# Fitting an antibody to the surface of RlpA

How can one antibody suit a surface where oily rings lie beside charged side chains and exposed backbone? That was the problem posed by this site on the bacterial endolytic peptidoglycan transglycosylase RlpA. Covering nonpolar groups is generally favorable, but polar groups that lose their water need new hydrogen-bond partners.

Target sequence: MVAISRKFQFLTFSIMLAGCSSMPADVGGNWIGFTESGQASHYADRYQNKKTASGDLYRHNQKTAAHKDLPFGSNVKVTNINNGKSVTVKINDRGPFVKGRIIDLSKSAFSSIGNVSTGLLDVKIEVIR

Starting antibody Fv: VH: QVQLVQSGAEVKKPGSSVKVSCKASGYFFNYYAISWVRQAPGQGLEWIGGINPYLDKTNYNAKFQGRVTITVDKSTTTAYMELSSLRSEDTAVYFCARAAGQAGFYFMDVWGQGTTVTVSS VL: DIQMTQSPSSLSASVGDRVTITCKASQSIDNYLAWYQQKPGKAPKFLIYADNKVASGVPDRFSGSGSGTDFTLTISSLQPEDFATYFCQQSDSSPLTFGQGTKLEIK

Modelled complex:
């Protein structure tokens, strides 16, 4: 299932970050257990119904996210480290490209683990599938 | 690290074709688009077109439609731009760039070094 | 096609100056604007996207603002390495179009 040992997570992370020029397109076990910590933000209202980089339409009410590197279709557990709340999102977009920001969440995903009015959350992410 | 390495300079006669390659490394090639942009001597930047390997979709600037073909080879993580029926005004530096999109926002976050194409008789 | 018009076409400034470059779109592009820096003989370097989001690795002295049709790139305290040509680019509609550039020169 998705319960991955600490050791496996480090090995998966190291393999994925080896800097290889090309990799298979499919989401695979090579990313399961990947973790990253940083800031999350959310999509602004202006992006409702815009196409994402994967071709999906962005919808506030879907549990989706943008990540700079993860394959489209990855399922990622996002934990707010200040309150312990989590949400699982599907990666369907690219970005963010701002220093310190590791993931942009759909509005519904963000609001399920924090207050939208703060604009930013401190999170840990983990690829679970 | 993300890198785009382009093929070398070309000198071409009017009416011929040129095919420029762009070898990508350091990221999952399939999950970013590649754009092609040119810059004539002393001039600004002009978008030629791009390709999204994940969606298998090309998009061309209408100015070049019918003269340009943009393709990818996923197995070698290489993008190609071929421009036919060359004219002297096609003399330019041709750049490939990784196109990043968030919610339909396309900008070029990593650029190749450029390929000088000179069209002269 | 959306026309992007930059002002000024060229600008002379001294190290330490605050510099402002503007970009005007021929129709609303919301916040679908990016800024690039290009030094002679080099490829453009990505600076800013979504009009005001500064890319990772870009110094804090660079900022962007605006919305709709009028956009501004600001360098708060000019450094020697900032002398370059700056381009705006819209991505609201195809074809992607660039401003004509603003050449920033040392005084």
């Amino acid at each position: 299932m998705v319960a991955i040992s600490r050791k496996f997570q480090f090995l998966t992370f190291s393999i994925m970050l080896a800097g290889c020029s090309s990799m298979p397109a499919d989401v695979g076990g090579n990313w399961i257990g990947f973790t990253e910590s940083g800031q999350a933000s959310h999509y602004a209202d202006r992006y409702q119904n815009k196409k994402t980089a994967s071709g999906d339409l962005y919808r506030h009410n879907q549990k989706t996210a943008a990540h700079k590197d993860l394959p489209f279709g990855s399922n990622v557990k996002v934990t707010n480290i200040n309150n312990g709340k989590s949400v699982t999102v599907k990666i369907n977009d690219r970005g963010p490209f701002v220093k310190g920001r590791i993931i942009d969440l759909s509005k519904s995903a963000f609001s399920s683990i924090g207050n939208v009015s703060t604009g930013l959350l401190d999170v840990k992410i983990e690829v679970i599938r | 690290q993300v890198q785009l390495v382009q093929s070398g300079a070309e000198v071409k006669k009017p009416g011929s074709s040129v095919k420029v390659s762009c070898k990508a490394s350091g990221y999952f090639f399939n999950y970013y688009a590649i754009s092609w942009v040119r810059q004539a001597p002393g001039q600004g930047l002009e978008w030629i077109g791009g390709i999204n390997p994940y969606l298998d979709k090309t998009n061309y600037n209408a100015k070049f439609q019918g003269r340009v073909t943009i393709t990818v080879d996923k197995s070698t993580t290489t993008a190609y731009m071929e421009l036919s029926s060359l004219r002297s005004e096609d003399t330019a530096v041709y750049f490939c760039a990784r196109a990043a999109g968030q919610a339909g926002f396309y900008f070029m976050d990593v650029w190749g070094q450029g390929t000088t194409v000179t069209v002269s008789s | 096609d959306i026309q992007m018009t930059q002002s000024p076409s060229s600008l002379s400034a001294s190290v330490g100056d605050r510099v402002t470059i503007t970009c005007k779109a021929s129709q609303s592009i919301d916040n679908y604007l990016a800024w690039y820096q290009q030094k002679p003989g080099k490829a453009p370097k990505f600076l800013i996207y979504a009009d005001n989001k500064v890319a990772s690795g870009v110094p804090d002295r660079f900022s962007g603002s605006g919305s709709g049709t009028d956009f501004t790139l600001t360098i708060s305290s000019l450094q020697p390495e900032d002398f370059a040509t700056y381009f705006c680019q819209q991505s609201d509609s195809s074809p992607l179009t660039f401003g004509q550039g603003t050449k920033l020169e040392i005084k």

Every structure and outcome described here came from computation, and none was measured. Residues are numbered sequentially along each chain, not by an antibody scheme.

In the starting model, CDR-H3 lay among target Y43, Y47, D93 and F97. CDR-H1 and CDR-H2 reached target P71, F72 and S54, while the light chain met target R46, Y47 and the loop from F97 to K99. Each step tested a mutation against the parent sequence, meaning the best design up to that point.

## 1. Heavy-chain N30L

N30L, in CDR-H1, made the antibody far less likely to bind, by the model. The asparagine had held no steady contact with the target, yet the leucine variant could not be placed with confidence. Direct contacts did not explain this, though a polar residue here may have supported the loop's shape. The parent sequence was kept.

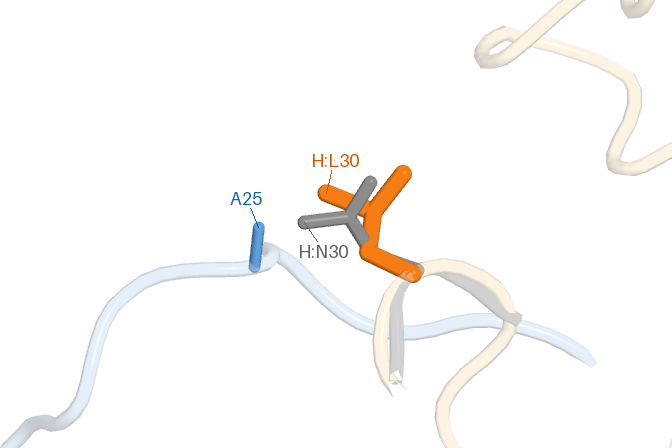
Heavy-chain N30L is overlaid on the parent pose near target A25, with the old side chain in gray, the new one in orange and the target in blue. The close-ups each come from a single predicted structure, whose polar contacts are dashed; a bond that most other predictions lack is treated as absent in the text.

## 2. Heavy-chain Y27G

Y27G, also in CDR-H1, performed about the same as the parent sequence in silico and was not adopted. Neither residue engaged the target consistently. The pose shifted, bringing heavy-chain N52 against target T12 and parting heavy-chain L55 from target S54, changes that may have offset each other.

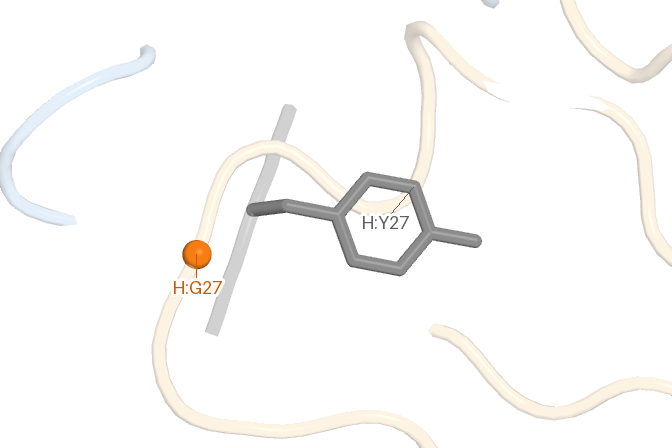
Heavy-chain Y27G is shown with no target residue near enough to draw.

## 3. Heavy-chain Y54D

With Y54D in CDR-H2, the design was expected to be a weaker binder, so tyrosine stayed. Its ring had rested against target S54 and F72, whereas aspartate only grazed target A18 in an altered pose. Heavy-chain Y31 gained target R94 but lost F72, and heavy-chain F28 and L55 lost target P71 and S54, respectively. A short, charged side chain was probably a poor cover for this partly nonpolar patch.

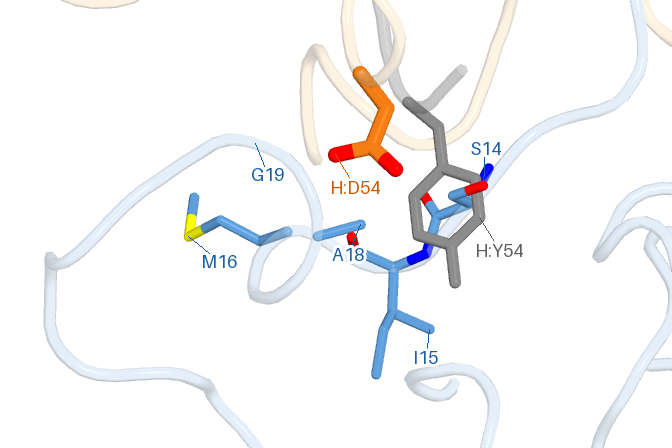
Heavy-chain Y54D is shown with target S14, I15, M16, A18 and G19, with the parent overlaid on the new pose.

## 4. Light-chain Y49L

The framework mutation Y49L was inferior by the score and was set aside. Tyrosine had lain against target F97 and V98 while hydrogen bonding to the F97 backbone. Leucine kept none of this, and contacts elsewhere were reshuffled. Being hydrophobic was apparently not enough where a ring and hydroxyl had served both side chains and backbone.

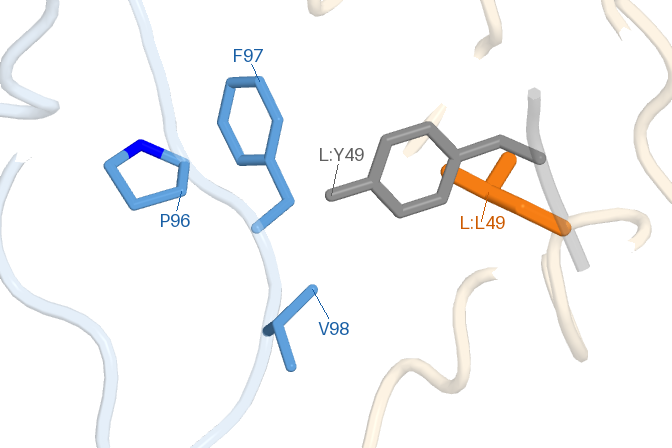
Light-chain Y49L appears beside target P96, F97 and V98.

## 5. Heavy-chain F28V

F28V, in CDR-H1, underperformed in silico by a wide margin and was discarded. Phenylalanine had nestled against target W31 and P71, but the valine variant yielded no reliable pose. Valine is short and branches next to the backbone, so it may have failed to reach those rings or disturbed the loop.

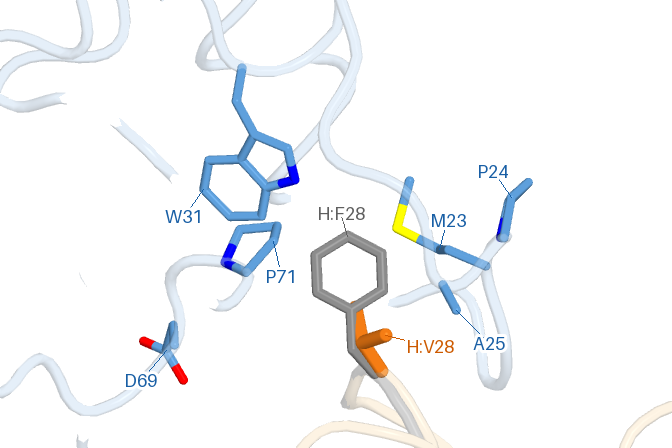
Heavy-chain F28V is overlaid on the parent pose among target residues including W31, D69 and P71.

## 6. Heavy-chain G101I

G101I, in CDR-H3, made the antibody more likely to bind, by the model, and entered the parent sequence. Glycine had only brushed target A53, D93 and R94, whereas isoleucine settled against A53, plausibly filling spare room beside its methyl group. As the pose adjusted, light-chain S56 gained a hydrogen bond to the target K99 backbone, and heavy-chain F28 lost contact with target P71.

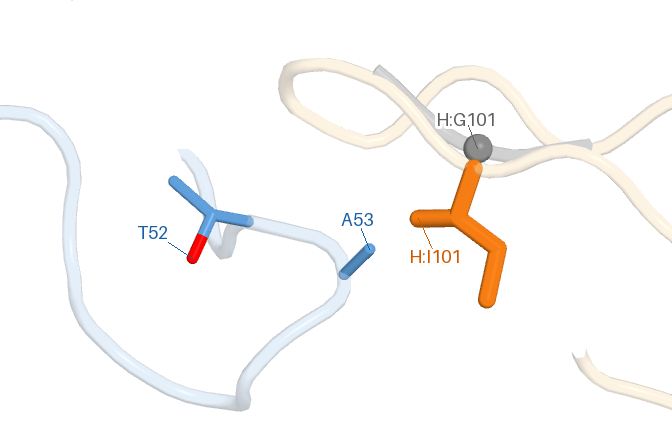
Heavy-chain G101I appears beside target T52 and A53.

## 7. Heavy-chain L55D

The CDR-H2 mutation L55D underperformed the new parent sequence in silico and was dropped. Leucine had covered target S54 and G55, while aspartate found no lasting partner. In the shifted pose, heavy-chain Q102 also lost its packing against target D93, as did light-chain N31 against target R46. Serine and glycine offer no positive charge, which may have made a carboxylate costly to bury here.

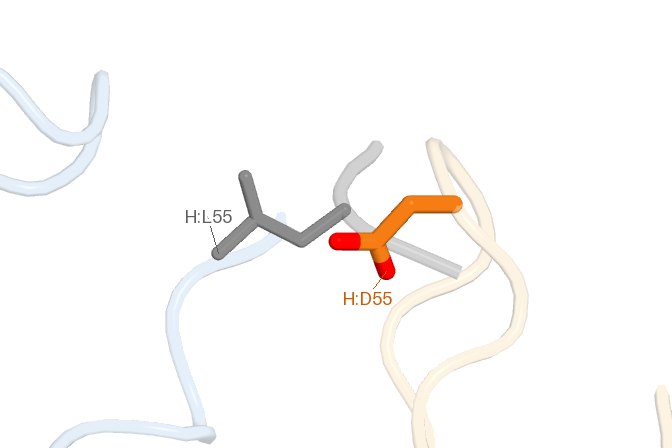
Heavy-chain L55D is shown with the parent overlaid on the new pose and no target residue near enough to draw.

## 8. Heavy-chain Y32D

Y32D, in CDR-H1, was expected to give a much weaker binder, and the parent sequence stood. Tyrosine had hydrogen bonded to the backbone of target K68 and leaned against target R94 and F97. With aspartate, no confident complex emerged. Although aspartate can pair with arginine, it probably lacked the reach and flat surface needed here.

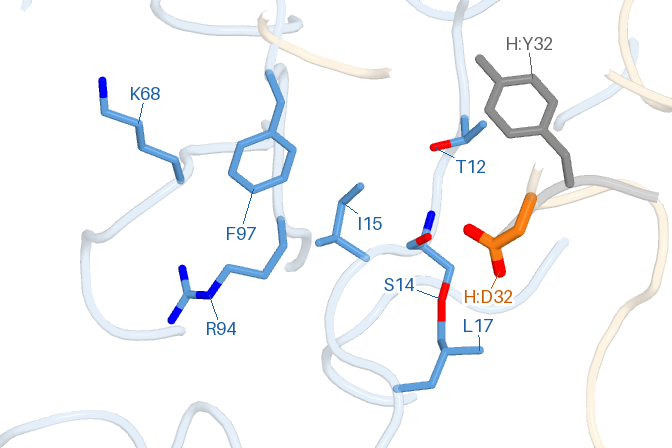
Heavy-chain Y32D appears with target residues including K68, R94 and F97.

## 9. Heavy-chain F28L

F28L, in CDR-H1, was superior by the score and was carried forward with heavy-chain G101I. In the parent sequence, phenylalanine touched target W31 alone. Leucine reached both W31 and P71 in a shifted pose, although light-chain S56 lost its hydrogen bond to the target K99 backbone. Read alongside F28V, this suggested that the position needed nonpolar reach beyond valine's, and that flexible leucine fitted better than a rigid ring.

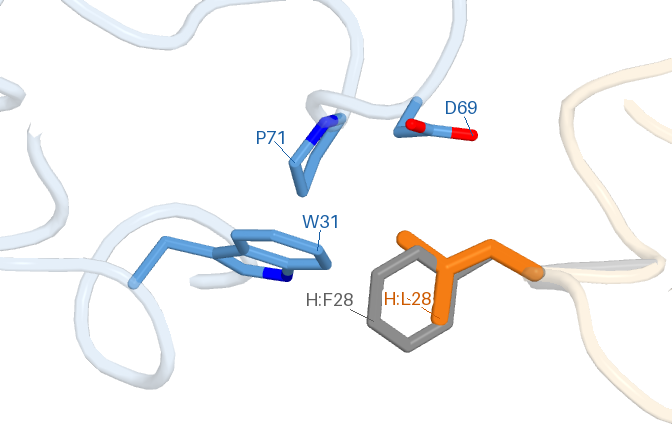
Heavy-chain F28L is shown with target W31, D69 and P71, with the parent overlaid on the new pose.

## 10. Heavy-chain G104F

By the model, G104F in CDR-H3 left the design less likely to bind, so glycine remained. The glycine backbone had hydrogen bonded to that of target K51. Phenylalanine exchanged this for contact with target K50, and the pose moved, costing light-chain N31 its hydrogen bond to target Y47. Glycine's small size and flexibility probably allowed the backbones to approach closely.

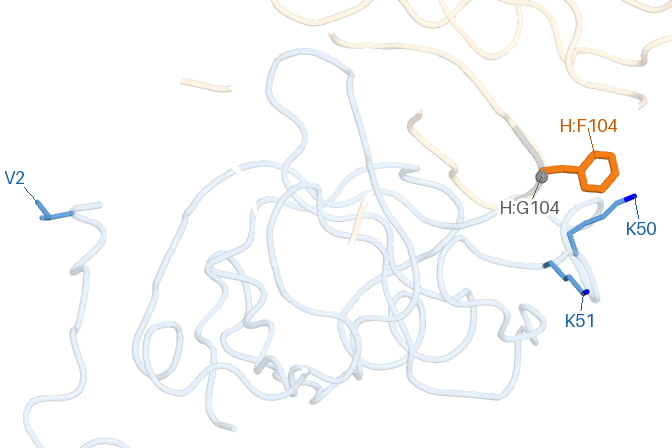
Heavy-chain G104F appears with target V2, K50 and K51.

## 11. Light-chain S91Y

S91Y, in CDR-L3, was far inferior by the score and was not retained. Neither residue made steady contact with the target, but the pose changed. Heavy-chain Q102 came away from target R94, and light-chain N31 lost its hydrogen bond to target Y47. On the other hand, heavy-chain F105 and light-chain Y32 gained packing, and heavy-chain K57 moved clear of the like-charged target K51. These mixed changes did not readily explain so large a drop, although the bulky ring may have crowded neighboring loops.

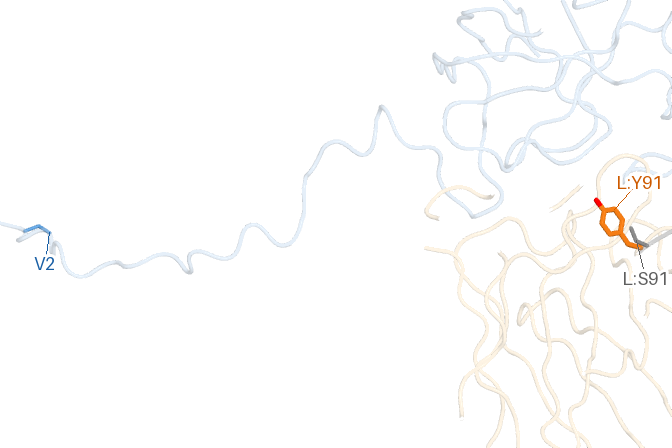
Light-chain S91Y is shown near target V2.

## 12. Heavy-chain A103D

The CDR-H3 mutation A103D greatly underperformed in silico, leaving the parent sequence unchanged. Alanine had tucked against target Y43 and Y47, with its backbone hydrogen bonded to target D93. The aspartate variant had no dependable placement. Crowding by the tyrosines and repulsion from target D93 and D104 were both plausible causes.

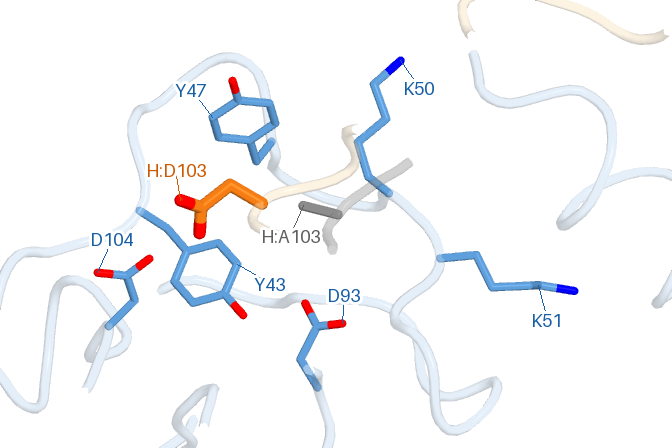
Heavy-chain A103D is overlaid on the parent pose among target Y43, Y47, K50, K51, D93 and D104.

## 13. Heavy-chain F105H

With F105H in CDR-H3, the design was expected to be a stronger binder and became the parent sequence. Phenylalanine had rested against target Y47. Histidine preserved that contact and added a hydrogen bond to the same residue, while in the adjusted pose heavy-chain I101 formed a backbone-to-backbone hydrogen bond with target R94. A polar ring probably suited tyrosine by answering both its aromatic and polar character.

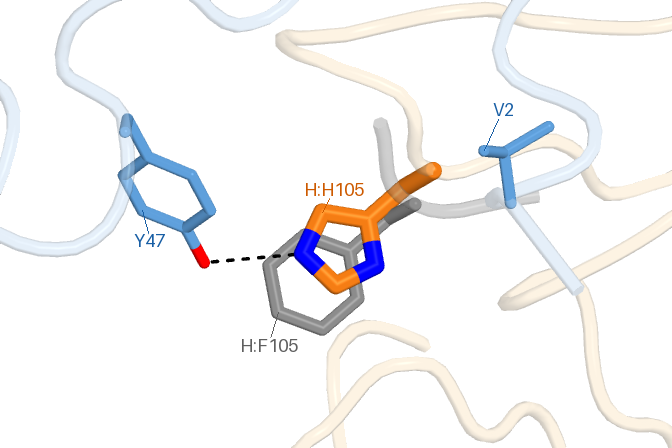
Heavy-chain F105H appears with target V2 and Y47.

## 14. Light-chain S94L

S94L, in CDR-L3, was roughly level with the parent sequence by the score and was not taken up. Neither serine nor leucine held a steady target contact, so the extra nonpolar surface apparently had nothing to cover.

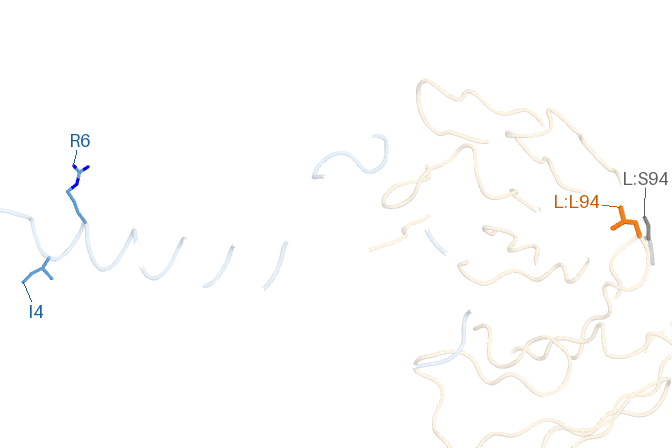
Light-chain S94L is shown near target I4 and R6.

## 15. Heavy-chain L55Q

L55Q, in CDR-H2, left the antibody about as likely to bind, by the model, and leucine was kept. Where leucine had pressed against target S54 and G55, glutamine only skimmed them and A53 in a shifted pose. Since looser contact cost little, the setback with L55D probably owed more to aspartate's charge or shape than to lost hydrophobicity.

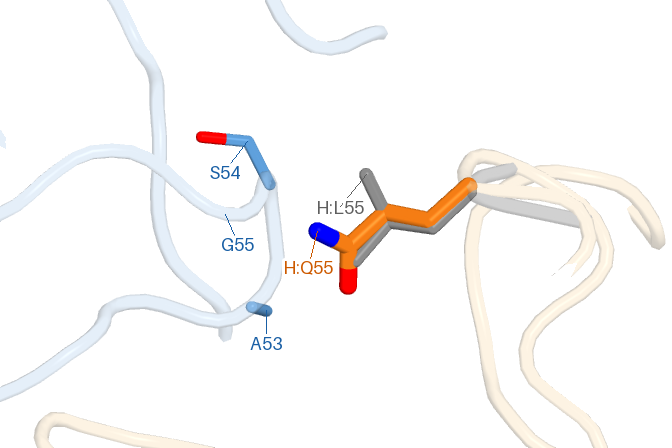
Heavy-chain L55Q appears beside target A53, S54 and G55.

## The resulting design

The best design combined heavy-chain F28L+G101I+F105H with the original light chain. It far outperformed the starting antibody in silico, and its interface was predicted with confidence.

Final sequence: VH: QVQLVQSGAEVKKPGSSVKVSCKASGYLFNYYAISWVRQAPGQGLEWIGGINPYLDKTNYNAKFQGRVTITVDKSTTTAYMELSSLRSEDTAVYFCARAAIQAGHYFMDVWGQGTTVTVSS VL: DIQMTQSPSSLSASVGDRVTITCKASQSIDNYLAWYQQKPGKAPKFLIYADNKVASGVPDRFSGSGSGTDFTLTISSLQPEDFATYFCQQSDSSPLTFGQGTKLEIK

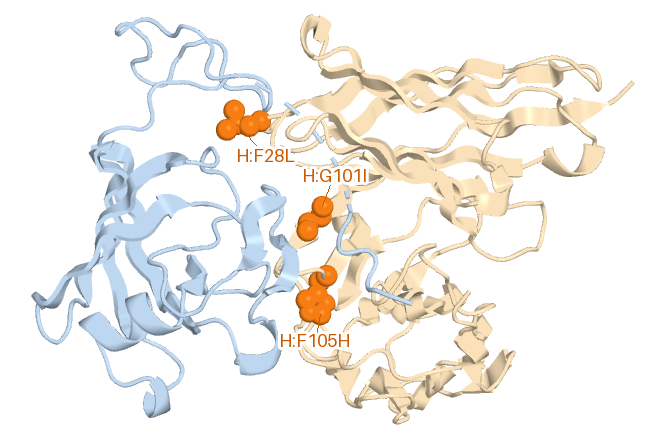
The whole final complex shows the target in pale blue and the antibody in pale orange, with the side chains of heavy-chain F28L+G101I+F105H as orange spheres.

## What this target wants from a binder

In CDR-H3, the predictions favored nonpolar bulk at heavy-chain 101 against target A53 and a hydrogen-bonding ring at heavy-chain 105 against target Y47. Between them, they favored the small heavy-chain A103 and G104, whose backbones bonded to target D93 and K51. Heavy-chain Q102 also bonded to target D104, and light-chain D30 formed a salt bridge with target R46, but neither position was varied.

Around this core, the models preferred leucine at heavy-chain 28 for target W31 and P71. They favored keeping tyrosine at heavy-chain 54 beside target F72, and at heavy-chain 32 and light-chain 49, where it combined contact with target F97 and hydrogen bonding to the target backbone. Heavy-chain 55 accepted either leucine or glutamine, both uncharged.

The predictions argued against aspartate at heavy-chain 32, 54, 55 or 103, valine at heavy-chain 28, leucine at light-chain 49, and a bulky ring at heavy-chain 104. They also favored retaining heavy-chain N30 and light-chain S91, a reminder that a residue without steady target contacts is not necessarily free to change.